Biochemist: The target is a cyanobacterial plasmid stabilization system protein. Its largely helical site mixes greasy side chains with arginine and glutamate, so how does a nanobody cover the hydrocarbon without stranding the charges?

The target sequence: MNYRLIIKDRATQDLRLLANYILVNGNSDVAVKFLNAAEMTFVQLQKTPGMGKVTQLVVSSLGKIRQWRIKDFQDYLIFYRIEDTTVEILRVFHGARDIADVLSELDEEL

The starting nanobody: QVQLVESGGGLVQPGRSLRLSCAASGYPFAIIRVAWYRQAPGKQRELVASIDPFGSPNYADSVKGRFTISRDNGKNTVYLQMNSLKPEDTAVYYCNVGVPGYWGQGTQVTVSS

Backbone model:
């Protein structure tokens, strides 16, 4: 099955903010590795989108939202959905966030 | 669909300058590393310069001090300013984006008297 990959603008913003945080509190090498790892993980999700854990079976307008951790950066979660033959990357959060809060934000944003 | 389009190549005399552009679409440009490669006839493709998402450049030794890579995330475009061009810089120049490995079609640069 060939899926299209769409990375929503908000997910790109999330990644930039998280990477800037890593840059400020670490170094540019780690921040670049984080962004590369996110890209690698997006490619993996594009190939096998069903592998992510379903976080909520139904959100009013969104359907099933899935989550998957960023390779080598296990504290960071990608939230995505499968629409027909498209994998949509919706948000990226640090894993300490309350899942209920994350799902509420996704419903409001989408 | 990801598309990378190079432009700005041409025929120039030694010592002159060219500015190459790589316009990207269909991918989140602001979070990716972008690189310029070149391939001369009969040779392997080689890295010329790269720039990370934070604007930090890296250069091949053969072009240091003559070429400058930069990026404009607002225009989803990477530039290669090539000064003091030499005949040895003659090649097809390709734009490449990081982990997915997307390539443009290339733009010809010819430096000849």

Structural biologist: Every structure and binding effect here is a computed judgement from a model, not a measurement. Numbering runs sequentially along each chain, without an antibody scheme.

Biochemist: The first trial is V99T, in CDR3, where the valine rests against target Asn36, Glu39 and Met40. How does the variant compare with the parent sequence?

Structural biologist: It is predicted to bind about as well, so the parent sequence stands. Thr99 loses Asn36, keeps the other contacts and makes a backbone hydrogen bond to Glu39. Threonine has valine's branched shape, which may explain the tolerance.

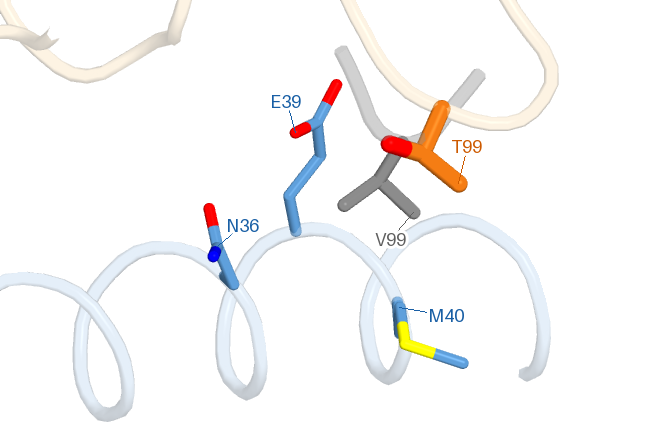
V99T beside target Asn36, Glu39 and Met40, with the old side chain gray, the new one orange and target residues blue. These views use one predicted model apiece and draw its polar contacts as dashes; the description keeps to bonds found in a majority of the models.

Biochemist: In CDR2, Phe54 lies across target Ala19, Leu23, Ala31, Val32 and Leu35. What does F54L do to complex formation?

Structural biologist: It is predicted to be strongly disfavoured, and the model finds no reliable docking. Leucine is hydrophobic too, but probably cannot cover this patch as a broad, flat ring does.

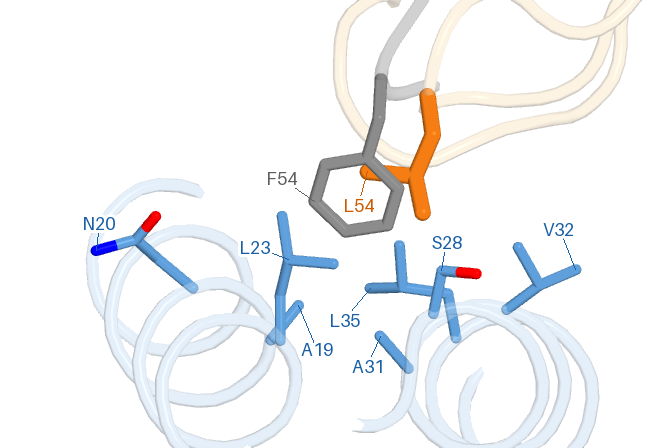
F54L with target Ala19, Leu23, Ala31, Val32 and Leu35 among the residues drawn.

Biochemist: Its neighbour Pro53 touches target Leu35 and hydrogen-bonds to target Arg16 through its backbone. Does P53V gain affinity?

Structural biologist: No, predicted affinity falls sharply, and the complex becomes uncertain. Proline restricts the backbone, so it may hold the loop in a shape that presents Phe54.

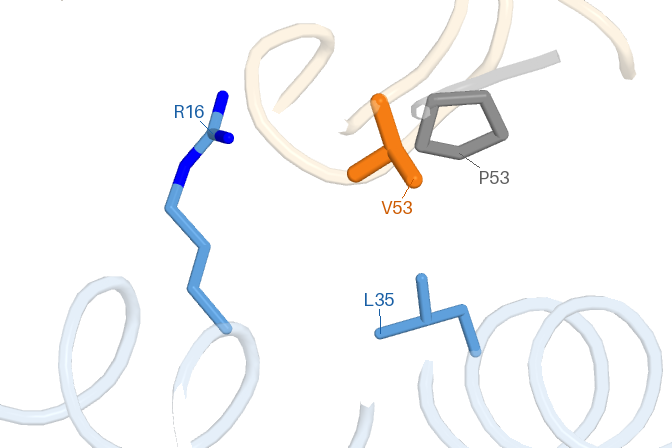
P53V near target Arg16 and Leu35.

Biochemist: Binder Ile32, in CDR1, only grazes target Glu39. Which way, if any, does I32R move binding?

Structural biologist: Downward, in the prediction, with no trustworthy placement. A salt bridge to Glu39 looks plausible on paper, but a long, flexible side chain may fit poorly where a compact one sat.

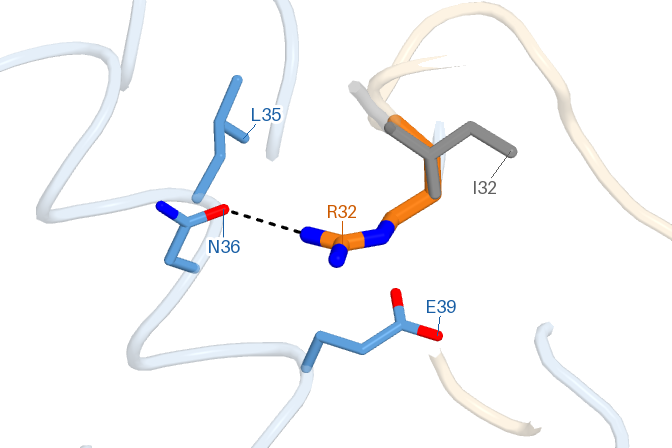
I32R near target Leu35, Asn36 and Glu39.

Biochemist: Back to binder Val99, against target Asn36, Glu39 and Met40. Should V99N be avoided?

Structural biologist: Yes, predicted binding drops. Asn99 touches Glu39 and bonds to it through the backbone, but loses Asn36 and Met40. Threonine is tolerated, so the likely issue is the missing beta branch, the fork next to the backbone, more than polarity alone.

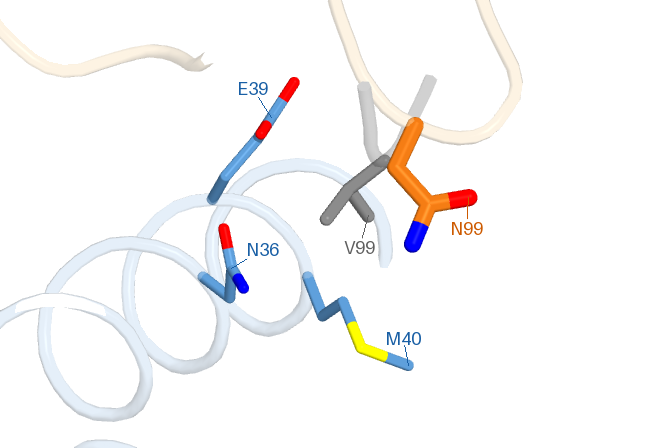
V99N beside target Asn36, Glu39 and Met40.

Biochemist: Tyr27 in CDR1 leans on target Ile7 and Glu39 and hydrogen-bonds to that glutamate. How does Y27R compare?

Structural biologist: It is expected to bind more weakly. Arg27 forms a salt bridge with Glu39 and a hydrogen bond to target Gln46, but gives up Ile7. Those polar links apparently don't repay the lost ring packing.

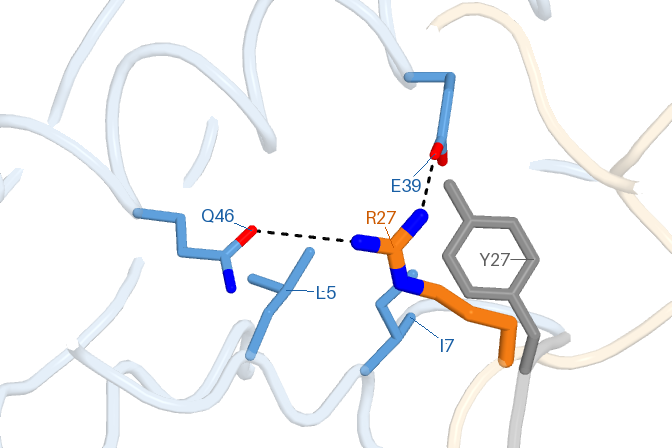
Y27R among target Leu5, Ile7, Glu39 and Gln46.

Biochemist: Take binder Phe54 again, on the patch around target Leu23 and Leu35. What is the forecast for F54V?

Structural biologist: Complex formation is predicted to suffer badly, and no convincing arrangement emerges. Valine is smaller than leucine and presumably leaves even more of the patch bare.

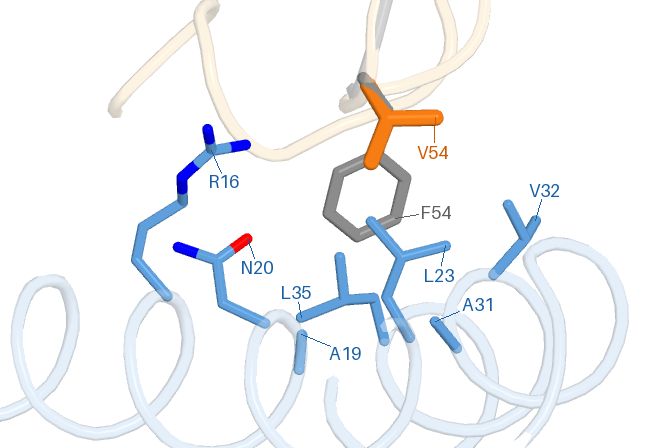
F54V laid onto the earlier design's pose, near target Ala19, Leu23, Val32 and Leu35.

Biochemist: V99G removes the binder side chain that meets target Asn36, Glu39 and Met40. Is that a gain in affinity?

Structural biologist: No, it is a large predicted loss, and the docking is unresolved. Glycine offers no side chain to pack and probably loosens CDR3, consistent with a preference for beta branching here.

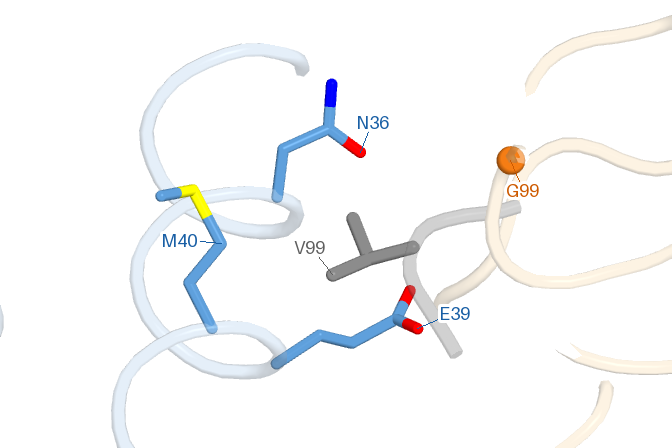
V99G laid onto the earlier design's pose, beside target Asn36, Glu39 and Met40.

Biochemist: Now A30S+I32R, both in CDR1. Ala30 touches target Arg16 and bonds to it through the backbone, while Ile32 brushes target Glu39. Where does binding go?

Structural biologist: The model sends it down. Ser30 keeps alanine's contacts, and Arg32 lies against Glu39 and hydrogen-bonds to target Asn36. Elsewhere, binder Ile31 loses target Arg16, binder Asp52 loses target Val32, and binder Val99 loses Glu39. Since I32R also fares worse alone, arginine is the likelier cause.

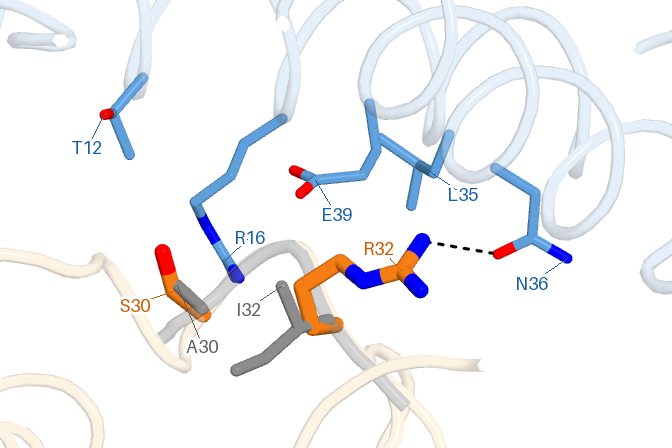
A30S+I32R with target Thr12, Arg16, Leu35, Asn36 and Glu39.

Biochemist: F54N puts an amide where the binder's ring covers target Ala19, Leu23 and their nonpolar neighbours. Is it one to avoid?

Structural biologist: Yes, computed binding drops steeply, with no dependable complex. An amide would shed water and probably find few partners on this patch, besides lacking the ring's area.

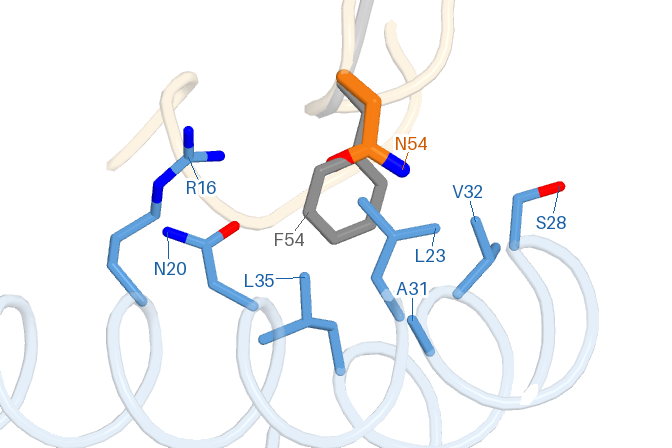
F54N laid onto the earlier design's pose, near target Leu23, Ala31, Val32 and Leu35.

Biochemist: Binder Ile31 sits against target Leu15, Arg16 and Leu35, and Ile32 skims target Glu39. How does I31F+I32V compare with the parent sequence?

Structural biologist: It is predicted to bind far more weakly, and its position is uncertain. Phenylalanine may be too bulky for that niche, but this trial cannot separate the mutations.

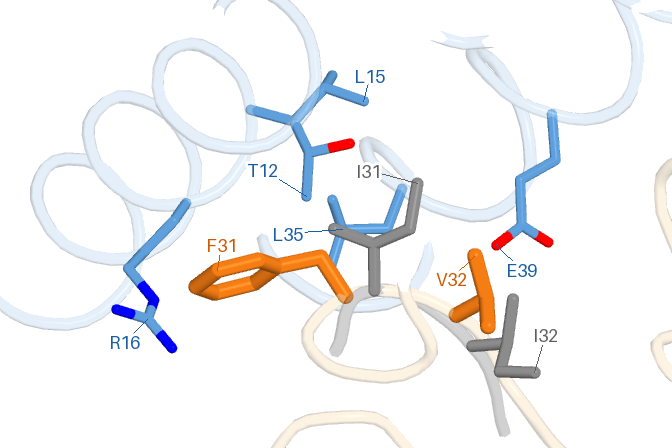
I31F+I32V with target Thr12, Leu15, Arg16, Leu35 and Glu39.

Biochemist: Binder Pro53 touches target Leu35, with its backbone bonded to target Arg16. How does P53E affect complex formation?

Structural biologist: It is predicted to be heavily disfavoured, without a settled pose. Glutamate could in principle pair with Arg16, but it removes proline's constraint and brings charge near a leucine.

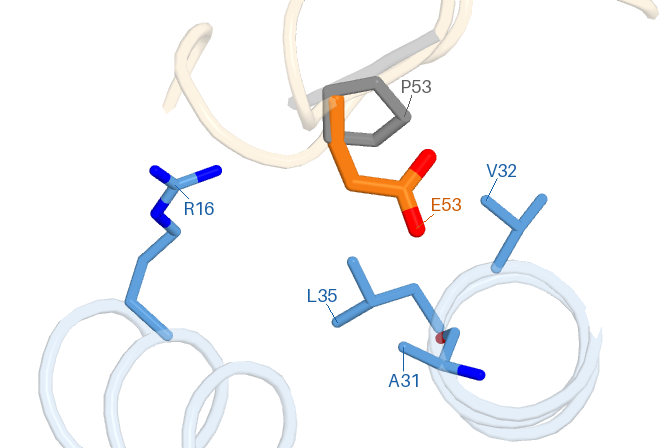
P53E laid onto the earlier design's pose, near target Arg16, Ala31, Val32 and Leu35.

Biochemist: And the shorter acid at that same spot by target Arg16 and Leu35: does P53D raise affinity?

Structural biologist: No, modelled affinity is much lower, again with no credible docking. Nonpolar valine and both acids fare alike, which points to proline's geometry as the thing that matters.

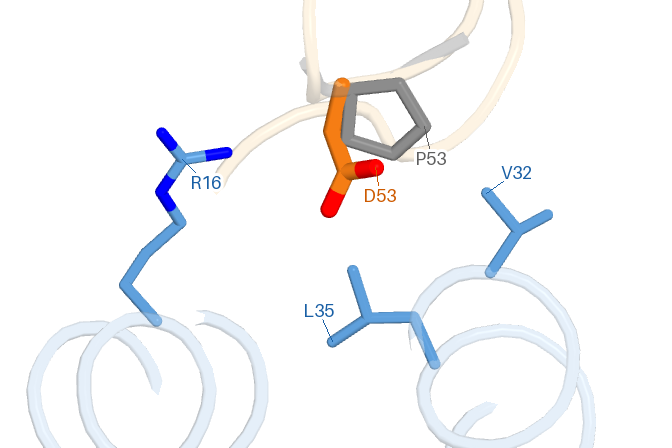
P53D laid onto the earlier design's pose, near target Arg16, Val32 and Leu35.

Biochemist: I31V trims a carbon from the binder residue touching target Leu15, Arg16 and Leu35. In which direction does binding move?

Structural biologist: Upward, by prediction, and this becomes the parent sequence. Val31 keeps those contacts and adds target Thr12. A smaller branched residue may let CDR1 settle closer.

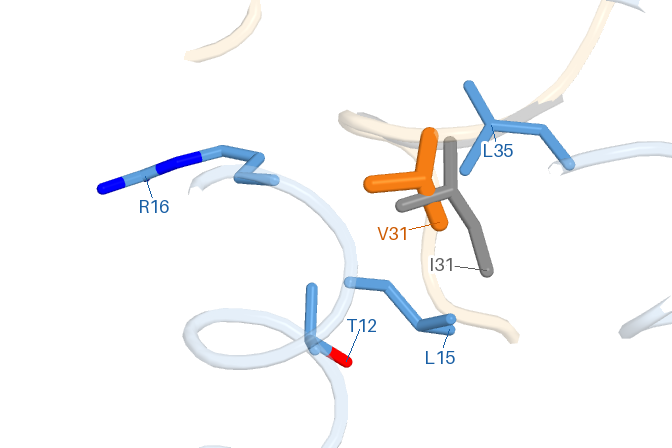
I31V among target Thr12, Leu15, Arg16 and Leu35.

Biochemist: In this parent sequence, binder Ile32 rests on target Glu39. Should I32V be avoided?

Structural biologist: No, it boosts predicted binding and is carried forward with I31V. Binder Val32 still touches Glu39, while Val99 loses target Asn36, so the contacts don't explain the gain. The result does suggest that phenylalanine is the trouble in I31F+I32V.

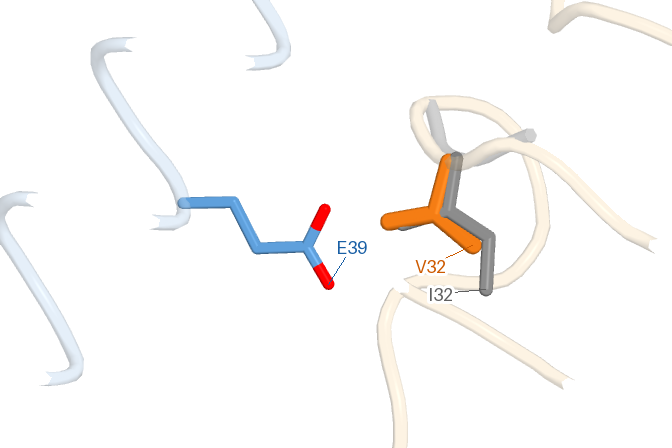
I32V beside target Glu39.

Biochemist: Binder Val31 now meets target Thr12, Leu15, Arg16 and Leu35. How does the V31L variant bind?

Structural biologist: Far more weakly than the parent sequence, the model predicts. Leu31 loses Leu35, binder Pro28 loses Thr12, and binder Val32 loses target Glu39. Leucine is isoleucine's isomer but branches farther out, so this niche seems to select for shape as well as size.

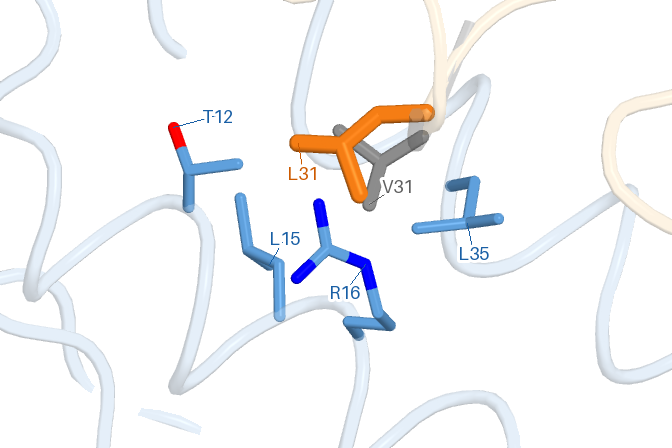
V31L among target Thr12, Leu15, Arg16 and Leu35.

Biochemist: Next is A30S+V99T. By now binder Ala30 has no stable target contact, while Val99 touches target Glu39 and Met40 and bonds to Glu39 through its backbone. What happens to complex formation?

Structural biologist: It is predicted to be favoured, and both mutations join the parent sequence. Ser30 lightly brushes target Thr12 and Arg16, while Thr99 keeps only the backbone bond. Those contacts hardly explain the gain. V99T alone is neutral in the starting nanobody, but neither mutation is isolated in this background, so neither gets the credit.

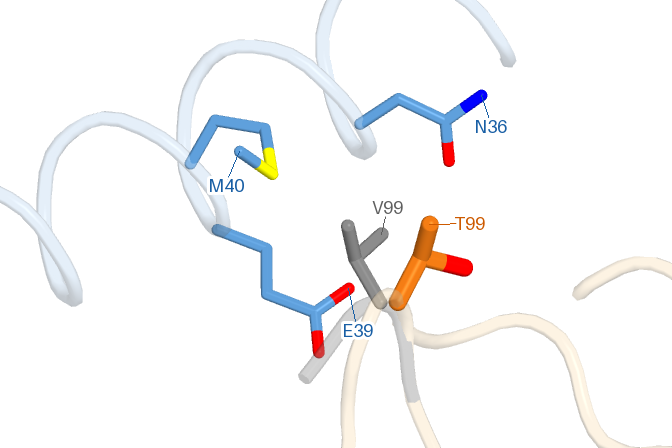
The V99T mutation beside target Asn36, Glu39 and Met40.

Biochemist: Pro100 in CDR3 makes only glancing contact with target Met40 and Val43. Is P100L a gain-of-affinity mutation?

Structural biologist: No, it reduces predicted affinity. Leu100 settles against Val43, binder Ser30 firms up against target Arg16, and Thr99 gains a hydrogen bond to target Glu39. The added contacts don't account for a loss, but perhaps proline's rigidity is worth more than they are.

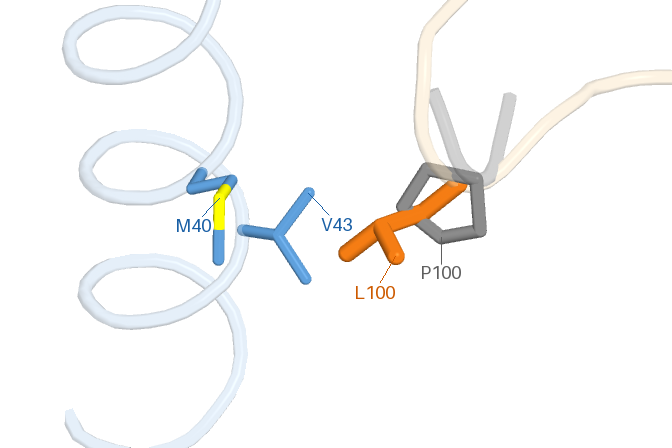
P100L near target Met40 and Val43.

Biochemist: Binder Val32 lies against target Glu39. Which way does V32Y take binding?

Structural biologist: Sharply downward in the model, which cannot place the nanobody reliably. With valine ahead of isoleucine, and arginine and tyrosine both unfavourable, room here is probably limited.

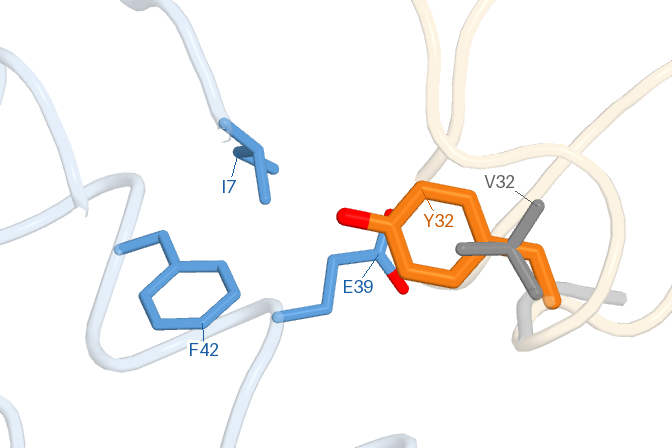
V32Y near target Ile7, Glu39 and Phe42.

Biochemist: Which design comes out best overall?

Structural biologist: The one carrying A30S+I31V+I32V+V99T. It is predicted to bind far better than the starting nanobody, with a confidently modelled interface.

Its sequence: QVQLVESGGGLVQPGRSLRLSCAASGYPFSVVRVAWYRQAPGKQRELVASIDPFGSPNYADSVKGRFTISRDNGKNTVYLQMNSLKPEDTAVYYCNVGTPGYWGQGTQVTVSS

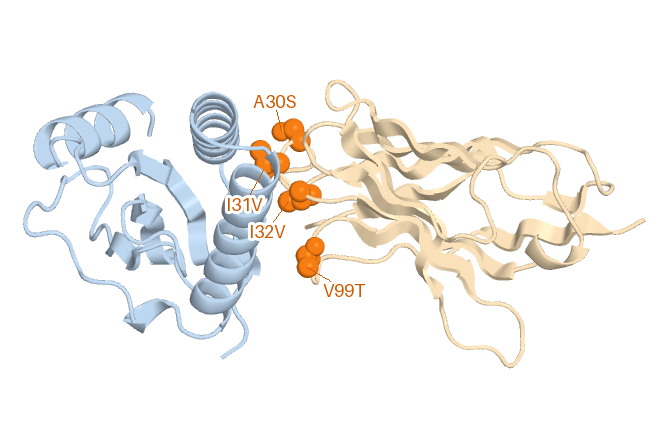
The whole final complex, with the target pale blue, the binder pale orange and side chains that differ from the start as orange spheres.

Biochemist: So what does this target want from a binder?

Structural biologist: The predictions favour close-fitting nonpolar contact. In CDR2, that means the ring of Phe54 across target Ala19, Leu23, Ala31, Val32 and Leu35, with a rigid Pro53 against Leu35. In CDR1, they favour small, beta-branched valines: binder Val31 among target Thr12, Leu15, Arg16 and Leu35, and binder Val32 against target Glu39. Binder Tyr27 supplies both packing on target Ile7 and a hydrogen bond to Glu39. Binder Pro28 and Asp52 also make contact, though no trial varies them.

In CDR3, the model prefers valine or threonine at position 99, with the backbone bonded to Glu39, and proline over leucine at 100. Serine suits binder position 30, at least alongside Thr99. The predictions argue against shrinking Phe54, replacing those prolines, crowding binder positions 31 and 32, or adding charges simply because an opposite charge lies nearby.